Design review: a nanobody against a PqqD family protein

The most distinctive residue of this site is a tryptophan in a loop of the target, set close to two acidic residues. The target is the PqqD family protein of the HPr-rel-A system from Aromatoleum, and the binder is a nanobody. Binding and structures here are computed by a structure prediction model; no assay has measured them.

Target sequence: MTLSVLHGRAFVFSPQWRDEGVSVLFDSNSGDYWLLSPLAREIVRHATEAGPADASAMIRHVGTQAVVLDGVDSGEATIRRVIDELVQLSILAHT
Starting binder sequence: QVQLVESGGGLVQAGGSLRLSCAASGRTSSIGMMGWFRQAPGKERESVAAIFFIGGWTHYADSVKGRFTISRDNSKNTVYLQMNSLKPEDTAVYYCAARGPPDRLARPPPDYWGQGTQVTVSS

The predicted pose of the binder on its target:
């Protein structure tokens, strides 16, 4: 099962502000926005840049981001839960 | 409930300037971003500029970068759109929009829209 950015989104990412603990994801097509944890941000960024990917590809990608995700719970169960939440929010979709 | 009132629209010659204002009233503590959208006849509504209260981050459509500036009055829930070097293709109804802050990965908050203000740029 692959994951992709929901069709019709035009996502823009804010800077990561260290003292806020979150960043902004803005969809310039709909005007919707979300606050993303560092882990959620990396997952959406990967899906945006690399195109469709399965959960195993997401887990591998997160594993290469140790510096950005230092101190963040990024275990497989957490990644799968965050993916499910992003799908529920219509940010990602199963394809 | 949040109410948004736009002002400052009108008719202007190409190359001219206008300043739009949007005043928010009501439960303004529930606002996390404000912005401007526009819709020309026969076209879909498009984002023009947005200001996010977290981080003070602003975003502009490519078509208006360098010409338009969004700003916020820190003491009020009022945003402004300074529109310089106006072109006939900027002619549209301009809508102020506001959204509440999402709670982590919560569902997108309710959106609020003004009634729109007409901007007409003559050639």
């Amino acid at each position: 099962m692959t994951l992709s950015v929901l069709h019709g989104r035009a996502f823009v990412f804010s800077p990561q502000w260290r003292d806020e603990g979150v960043s902004v994801l803005f969809d310039s097509n709909s005007g919707d926005y979300w606050l993303l944890s560092p882990l959620a941000r990396e997952i959406v960024r990967h899906a945006t840049e690399a195109g469709p990917a399965d959960a195993s590809a997401m887990i591998r990608h997160v594993g290469t981001q140790a510096v950005v995700l230092d101190g963040v719970d990024s275990g497989e169960a957490t990644i799968r839960r965050v993916i499910d939440e992003l799908v529920q929010l219509s940010i990602l979709a199963h394809t | 409930q949040v109410q948004l009132v736009e002002s400052g629209g009108g008719l202007v010659q190409a190359g001219g300037s206008l300043r739009l204002s949007c005043a928010a009233s009501g439960r303004t503590s529930s606002i996390g971003m404000m912005g401007w959208f526009r819709q020309a006849p026969g076209k879909e509504r498009e984002s023009v500029a947005a200001i996010f209260f977290i981080g003070g981050w602003t975003h502009y459509a490519d078509s208006v970068k360098g010409r338009f500036t969004i700003s916020r009055d820190n003491s009020k829930n009022t945003v402004y759109l300074q529109m310089n070097s106006l072109k006939p293709e900027d002619t549209a109804v301009y809508y102020c929009a506001a959204r509440g802050p999402p709670d982590r990965l919560a569902r997108p908050p309710p959106d609020y829209w003004g009634q729109g203000t007409q901007v007409t740029v003559s050639s």

Numbers run sequentially along each chain, not by an antibody scheme. The tryptophan is target Trp17, with Asp19 and Glu20 close by in sequence. Beyond it lie Val24, Phe26 and Tyr33 on strands, and then Asp32, Trp34 and Leu35. In the starting pose, the binder's CDR2 covers the Trp17 side and its CDR3 runs along Gly31 to Leu35. Each candidate below is compared with the running best, which at first is the starting design.

Candidate 1. Trp57→Ala, Arg99→Leu and Pro102→Met, when placed together in the running best, shift predicted binding to the target unfavorably, and by a large margin. Binder Trp57, in CDR2, packs against target Val12, Phe13, Ser14, Pro15, Trp17, Val24 and Phe26. In CDR3, Arg99 pairs with Asp32 and hydrogen-bonds to the backbone of Ser30 and Gly31, while Pro102 packs on Tyr33, Trp34 and Leu35. The variant has no dependable pose, so its new contacts cannot be read. Alanine is far smaller than tryptophan and probably leaves much of that surface uncovered, but the three substitutions are not separated. The running best stands.

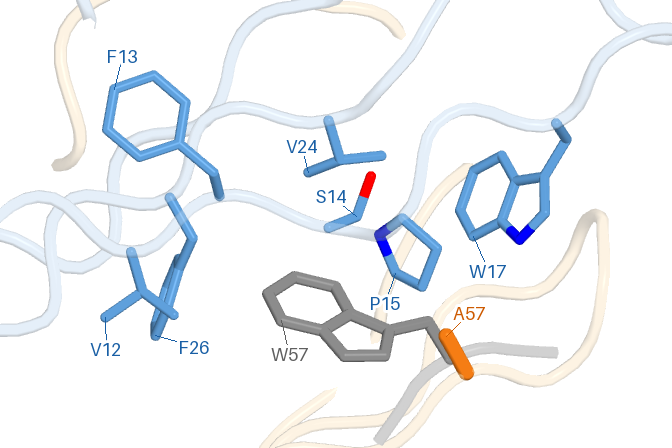
Trp57→Ala on the earlier pose, with the old side chain gray, the new one orange, and target residues including Trp17, Val24 and Phe26 blue. The close-ups each come from a single predicted structure, whose polar contacts are dashed; the text goes by what most predictions agree on, which may be fewer bonds.

Candidate 2. The way I see it, Ala50→Arg is a large predicted loss for binding. Ala50, in CDR2, only grazes target Phe26, and the model finds no reliable placement for the arginine. A long, charged side chain is probably a poor replacement for a small one beside an aromatic ring. The substitution is dropped.

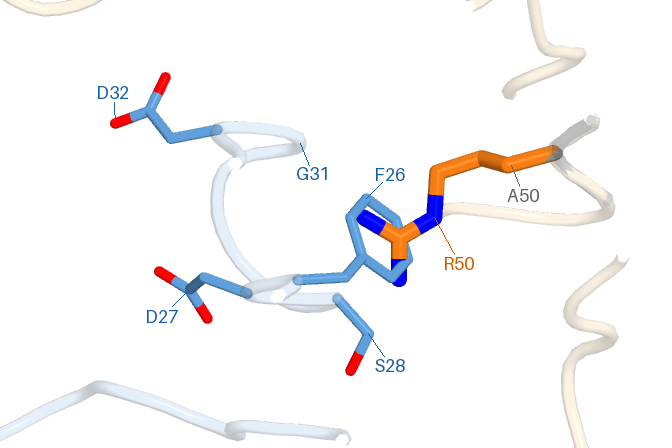
Ala50→Arg laid onto the earlier pose, near target Phe26, Asp27, Ser28, Gly31 and Asp32.

Candidate 3. As for Gly32→Phe, the binder ends up binding worse, by prediction. Gly32 sits in CDR1 and makes only light contact with target Tyr33; the variant's own contacts are too uncertain to read. Glycine has no side chain, so this spot may simply not tolerate one. The running best is unchanged.

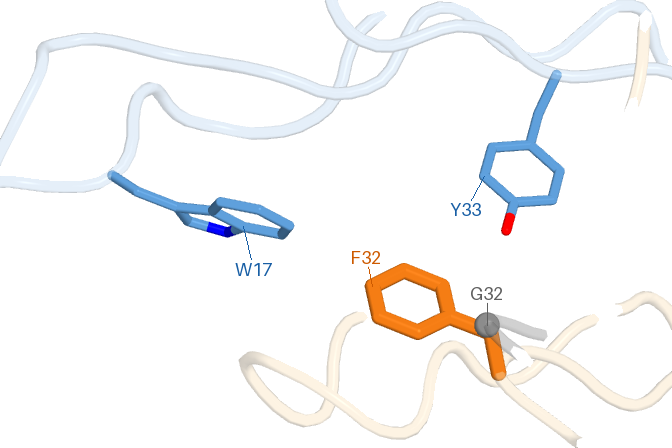
Gly32→Phe in CDR1, with target Trp17 and Tyr33.

Candidate 4. Note re Pro101→Glu: it improves predicted affinity for the target. Position 101, in CDR3, lightly touches target Tyr33 both before and after, so the contacts do not explain the gain. The substitution is carried forward, and Glu101 is now part of the running best.

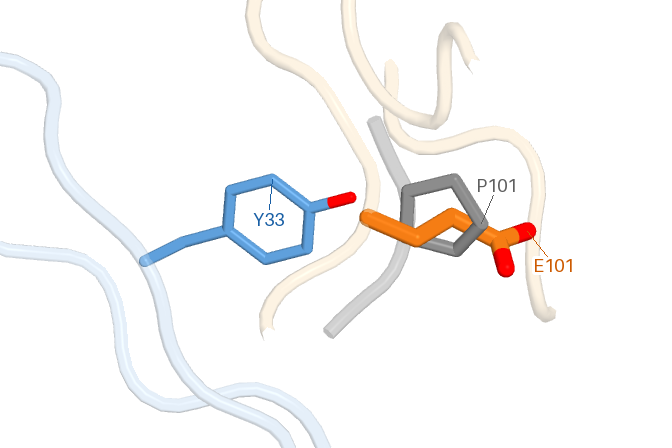
Pro101→Glu in CDR3, beside target Tyr33.

Candidate 5. According to the prediction, the Gly32→Thr variant binds the target far worse than the running best. The threonine side chain gains a hydrogen bond to target Tyr33, where the glycine made only slight contact. Nearby, binder Ile54 gives up Glu20 and packs on Leu35 instead. Nothing in these contacts accounts for so large a drop. Gly32 is kept.

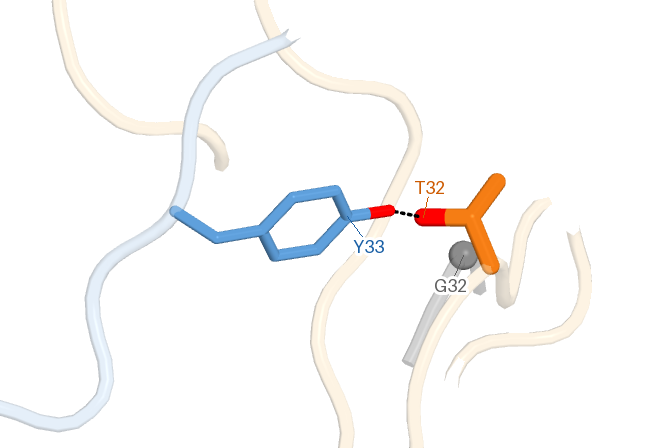
Gly32→Thr in CDR1, with target Tyr33.

Candidate 6. Phe52→Leu, Arg99→Ile and Gly100→Trp, when placed in the running best, shift predicted binding strongly in the unfavorable direction. Phe52, in CDR2, packs on target Val24, Phe26 and Tyr33; Arg99 holds its salt bridge with Asp32; Gly100 brushes Tyr33. No trustworthy pose emerges for the variant. Leucine lacks the aromatic ring that phenylalanine offers Phe26 and Tyr33, which may contribute, though the trio cannot be untangled. None is kept.

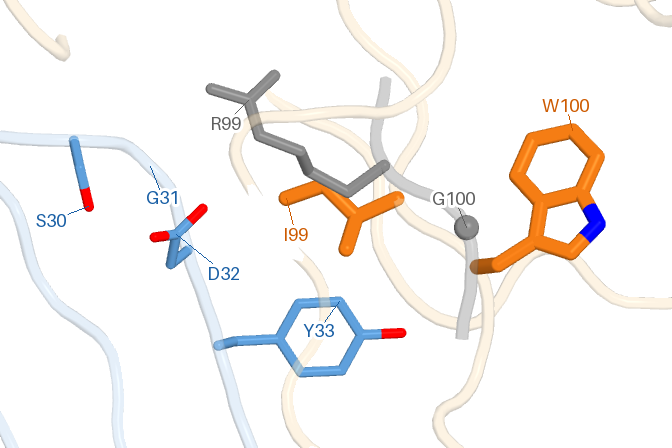
Arg99→Ile and Gly100→Trp in CDR3, with target Ser30, Gly31, Asp32 and Tyr33.

Candidate 7. The way I see it, Ile54→Thr, Gly100→Lys and Pro102→Lys together are a large predicted loss for binding. Ile54 packs on target Trp17 and Glu20; Thr54 keeps only Trp17. Lys100 gains a backbone hydrogen bond to Tyr33, but Lys102 loses proline's packing on Tyr33 and Trp34 and merely skims Leu35. The whole pose shifts: Leu105 reaches Leu89, and Arg99 drops its bond to the Ser30 backbone. A charged lysine probably suits this largely nonpolar patch less well than proline, though the shares are unknown. The running best holds.

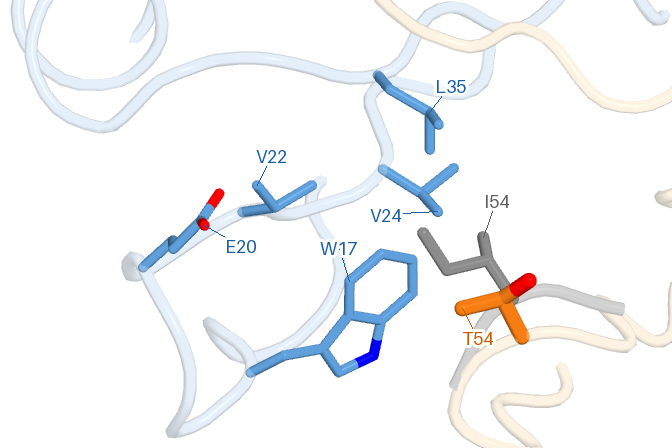
Ile54→Thr in CDR2, with target Trp17, Glu20, Val22, Val24 and Leu35.

Candidate 8. As for Ile54→Leu, Gly55→Asn and Pro102→Glu, the binder ends up binding worse, by prediction. Leu54 leaves target Trp17 and Glu20 for Leu35. Asn55 now packs on Trp17, but binder Trp57 no longer does. Glu102 keeps Tyr33 and Trp34, loses Leu35 and adds a backbone hydrogen bond to Tyr33. Less nonpolar cover over Trp17 may be part of the cost; the combination hides which change matters. All three are set aside.

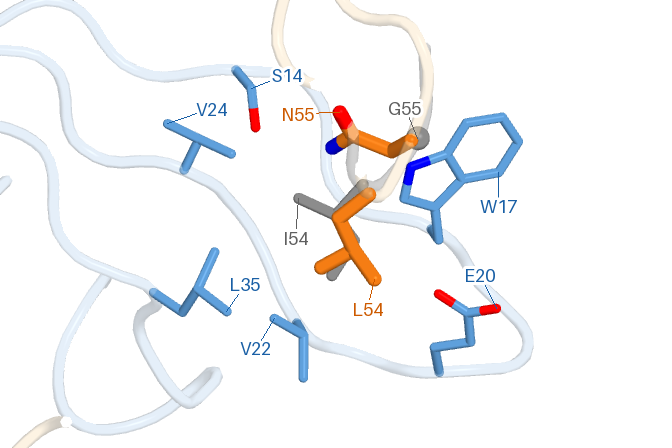
Ile54→Leu and Gly55→Asn in CDR2, with target residues including Trp17, Glu20 and Leu35.

Candidate 9. Note re Ile54→Asp, Pro102→Gly and Leu105→Pro: together they greatly weaken predicted affinity for the target. Ile54 and Pro102 lose their established roles on Trp17 and Glu20 and on Tyr33, Trp34 and Leu35, while Leu105, in CDR3, had no lasting contact to lose. The variant's pose is too uncertain to interpret. An aspartate near target Glu20 probably brings unwelcome like charge, but the effects are not separated. The running best remains.

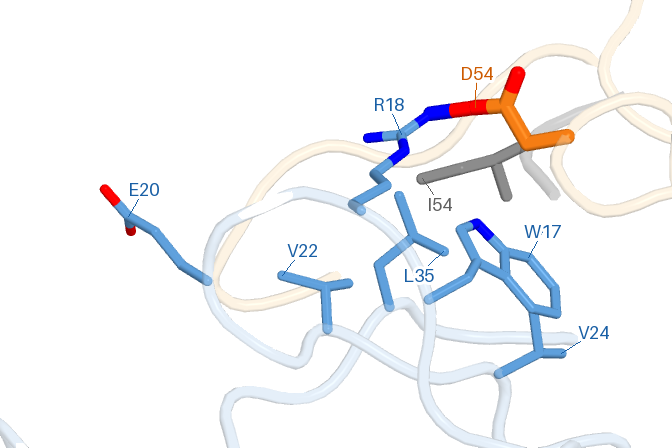
Ile54→Asp in CDR2, with target residues including Trp17, Arg18, Glu20 and Leu35.

Candidate 10. According to the prediction, the Gly55→Lys variant binds the target better than the running best. Gly55, in CDR2, scarcely meets target Trp17. Lys55 packs on Trp17 and Glu20 and forms a salt bridge with Asp19, while binder Trp57 loses its packing on Phe26. A positive charge is a natural match for this acidic corner and likely underlies the gain. Lys55 joins the running best.

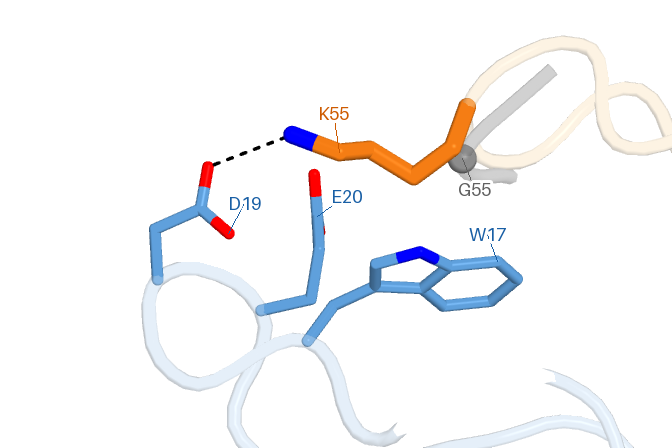
Gly55→Lys in CDR2, with target Trp17, Asp19 and Glu20.

Candidate 11. Ile54→Asp, when placed alone in the running best, shifts predicted binding to the target unfavorably. Isoleucine's packing on target Trp17 and Glu20 disappears, and the aspartate sits near Glu20 with the same charge. There are compensations: Lys55 adds a salt bridge with Glu20, Trp57 recovers Phe26, and Arg104 pairs with Glu85. Repulsion and lost nonpolar packing probably outweigh them. Ile54 stays.

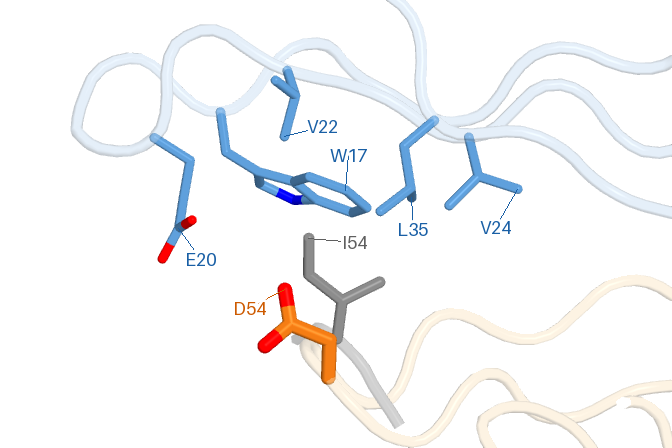
Ile54→Asp in CDR2, with target Trp17, Glu20, Val22, Val24 and Leu35.

Candidate 12. The way I see it, Gly32→Val, Ile54→Leu and Lys55→Met together are a large predicted loss for binding. Val32 packs on target Tyr33, but Met33 then loses that residue. Leu54 barely meets Trp17, and Trp57 trades Trp17 for Phe26. Met55 packs on Trp17, Ser23 and Val24 without lysine's link to Asp19. Elsewhere, Gly100 gains a backbone hydrogen bond to Tyr33 and Arg99 stops packing on Gly31. Methionine has no charge to offer Asp19, a likely but unisolated cost. The running best stands.

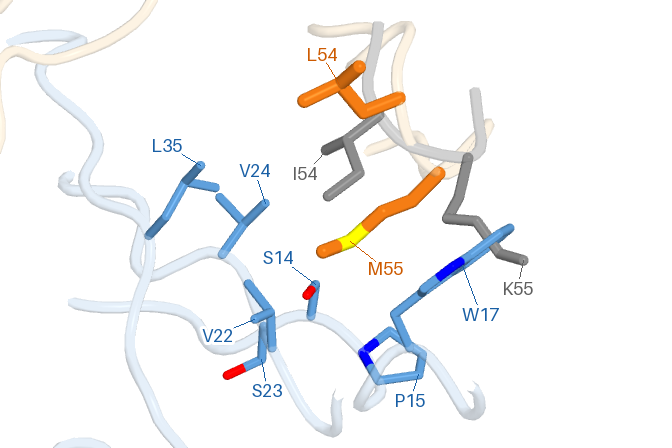
Lys55→Met and Ile54→Leu in CDR2, with target residues including Trp17, Ser23, Val24 and Leu35.

Candidate 13. As for Ala106→Gly, the binder ends up binding about as well as before, by prediction. Ala106, in CDR3, grazes target Leu89; Gly106 grazes Leu89 and Trp34, and Gly100 gains a backbone hydrogen bond to Tyr33. So small a change in side chain at a lightly used position probably matters little. It is not carried forward.

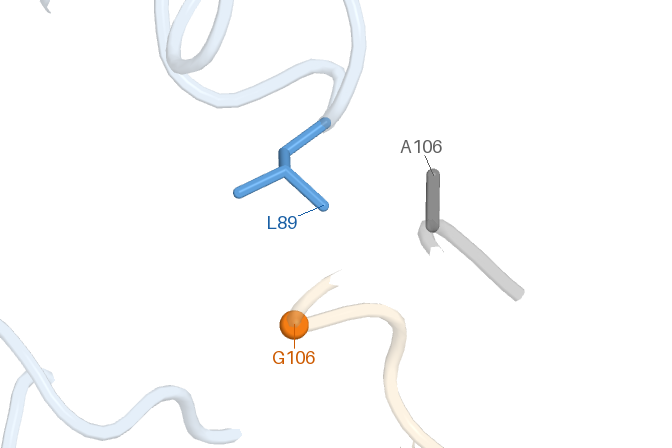
Ala106→Gly in CDR3, with the old binder laid onto the new pose near target Leu89.

Candidate 14. Note re Phe52→Val: it weakens predicted affinity for the target. Val52 keeps target Val24 and Tyr33 but loses Phe26. Ala50 and Trp57 pick up Phe26 and Phe37 gains Ser30, while Trp57 lets go of Phe13 and Pro15. Valine is smaller and has no ring, so it probably fills this aromatic pocket less well. Phe52 is retained.

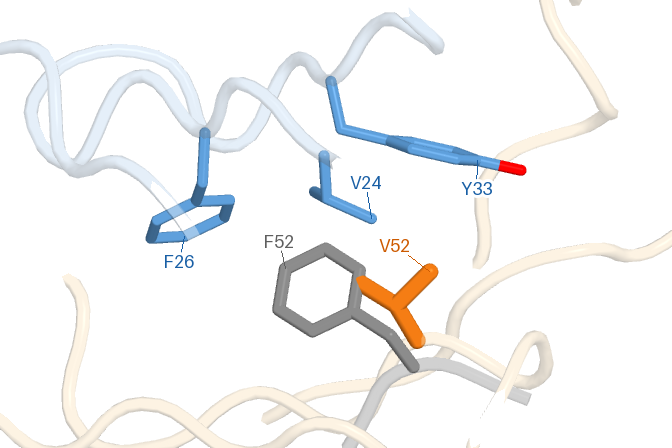
Phe52→Val in CDR2, with target Val24, Phe26 and Tyr33.

Candidate 15. According to the prediction, the Phe52→Asn, Lys55→Met and His59→Lys variant binds the target far worse than the running best. It puts at risk Phe52's packing on target Val24, Phe26 and Tyr33, Lys55's salt bridge with Asp19, and the packing of His59, also in CDR2, on Val12 and Phe26. The model offers no firm pose to show what replaces them. Small, polar asparagine is probably a poor stand-in for phenylalanine here, but the blame cannot be divided. All three are dropped.

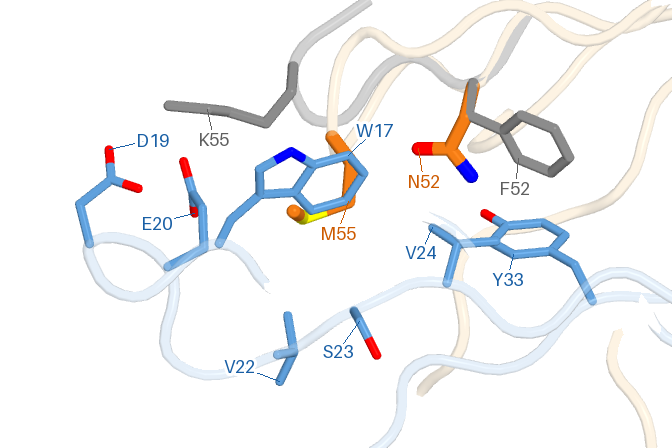
Lys55→Met and Phe52→Asn on the earlier pose, with target residues including Trp17, Asp19, Glu20 and Tyr33.

Candidate 16. Gly32→Ser, Phe52→Tyr and His59→Tyr, when placed in the running best, shift predicted binding strongly in the unfavorable direction. Ser32 hydrogen-bonds to target Tyr33. Tyr52 keeps Val24 and Tyr33 but exchanges Phe26 for Trp17, and Tyr59 keeps Val12 and Phe26 while adding Ser28. Phe37 also gains Ser30, and Ser47 bonds to the Ser28 backbone. On contacts alone this looks no poorer, so the drop goes unexplained. The running best remains.

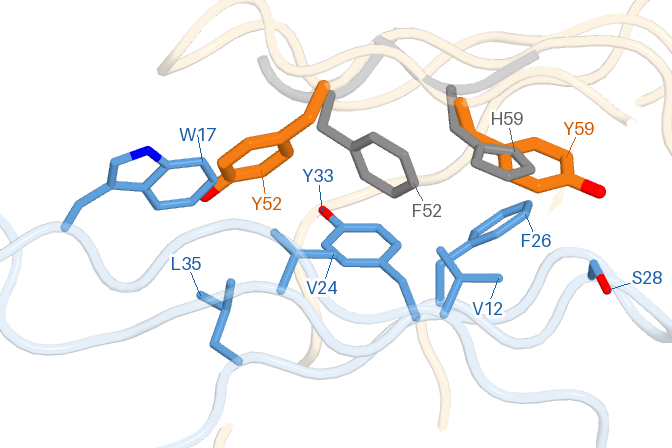
Phe52→Tyr and His59→Tyr in CDR2, with target residues including Val12, Trp17, Phe26, Ser28 and Tyr33.

Candidate 17. The way I see it, Phe53→Trp, Gly100→Asp and Leu105→Asp together are a predicted gain for binding. Position 53, in CDR2, has no steady contact before or after, and position 100 still just brushes target Tyr33. Asp105 is the visible change: its backbone bonds with that of Leu35, and its side chain bonds to the backbone of Ser37. Gly32 gains a backbone hydrogen bond to Tyr33 and Ala50 packs on Phe26, while Arg99 loses Ser30 and Gly31 packing but packs on Asp32, and Pro102 loses Leu35. Aspartate can hydrogen-bond where leucine's side chain cannot, which may help, but no single substitution earns the credit. All three are carried forward.

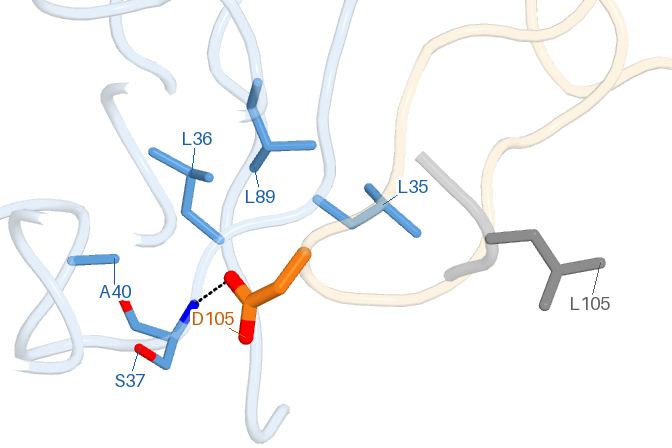
Leu105→Asp in CDR3, with the old binder laid onto the new pose near target Leu35, Leu36, Ser37, Ala40 and Leu89.

Candidate 18. As for Gly32→Phe, Phe52→Ile and Arg99→His, the binder ends up binding far worse, by prediction. At stake are Gly32's backbone hydrogen bond to target Tyr33, Phe52's packing on Val24, Phe26 and Tyr33, and Arg99's salt bridge with Asp32. No usable pose shows what the new side chains do. Isoleucine's lack of a ring at position 52 may contribute, though the three arrive together. The running best is unchanged.

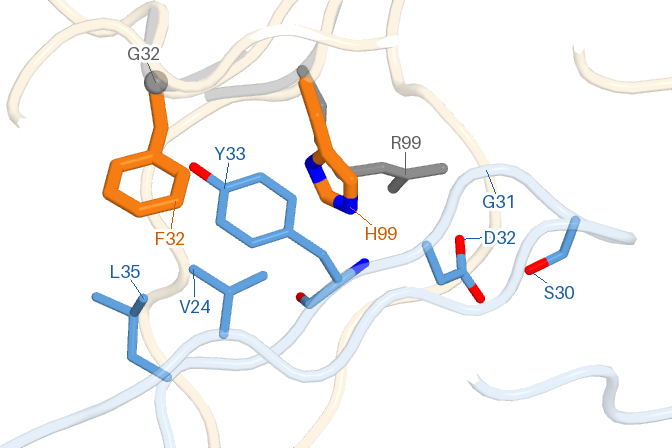
Arg99→His and Gly32→Phe on the earlier pose, with target residues including Gly31, Asp32 and Tyr33.

Candidate 19. Note re Arg99→Phe: it leaves predicted affinity for the target about as is. Phe99 gives up the salt bridge with target Asp32 and the bond to the Gly31 backbone, and packs on Gly31 and Tyr33 instead. Met33 gains Phe26, while binder Asp111 comes near Asp32 with like charge. Aromatic packing on Tyr33 may roughly offset the lost charge pairing. Arg99 is kept.

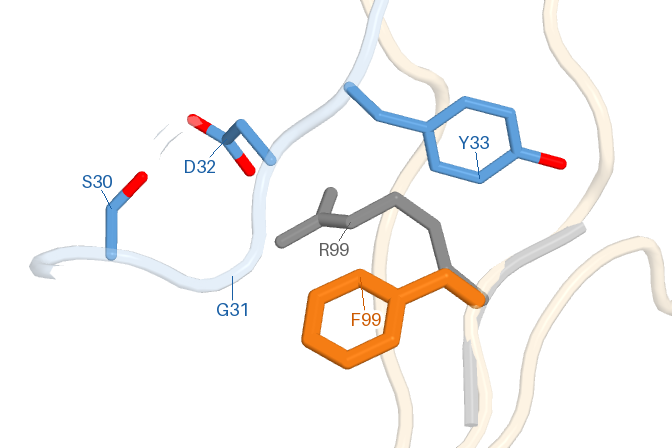
Arg99→Phe in CDR3, with target Ser30, Gly31, Asp32 and Tyr33.

The overall best is therefore the design from candidate 17, which carries Phe53→Trp, Gly55→Lys, Gly100→Asp, Pro101→Glu and Leu105→Asp. It is predicted to bind far better than the starting design.

Final binder sequence: QVQLVESGGGLVQAGGSLRLSCAASGRTSSIGMMGWFRQAPGKERESVAAIFWIKGWTHYADSVKGRFTISRDNSKNTVYLQMNSLKPEDTAVYYCAARDEPDRDARPPPDYWGQGTQVTVSS

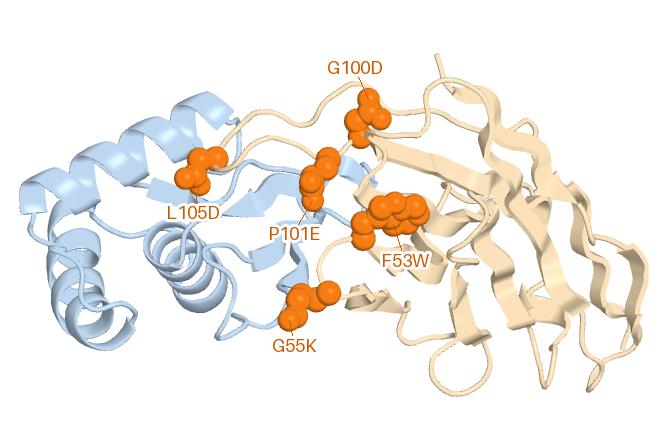
The whole final complex, with the target pale blue, the binder pale orange, and the side chains that differ from the start shown as orange spheres.

What this target wants from a binder, as far as the predictions favor anything, is an aromatic and nonpolar CDR2 with one well-placed positive charge. Phe52 should stay: valine alone is worse, and every other replacement sits in a losing combination. Ile54 suits Trp17, and aspartate beside Glu20 is best avoided. Lys55 answers Asp19 and is the clearest single gain with a visible cause. Trp57 covers the most target residues, though its loss is tested only alongside other changes, as are replacements of His59.

Position 50 favors a small residue over arginine. Position 32 favors glycine, since phenylalanine and threonine each lose alone, even when a hydrogen bond is gained. In CDR3, Pro102 is worth keeping on Tyr33 and Trp34, but its replacements are never isolated. Position 99 accepts either arginine's charge or phenylalanine's ring, so the salt bridge with Asp32 seems useful rather than essential. Glu101 is favored for reasons the contacts do not show. Asp105 offers polar bonds to Leu35 and Ser37, with its share of the gain still unseparated from Trp53 and Asp100.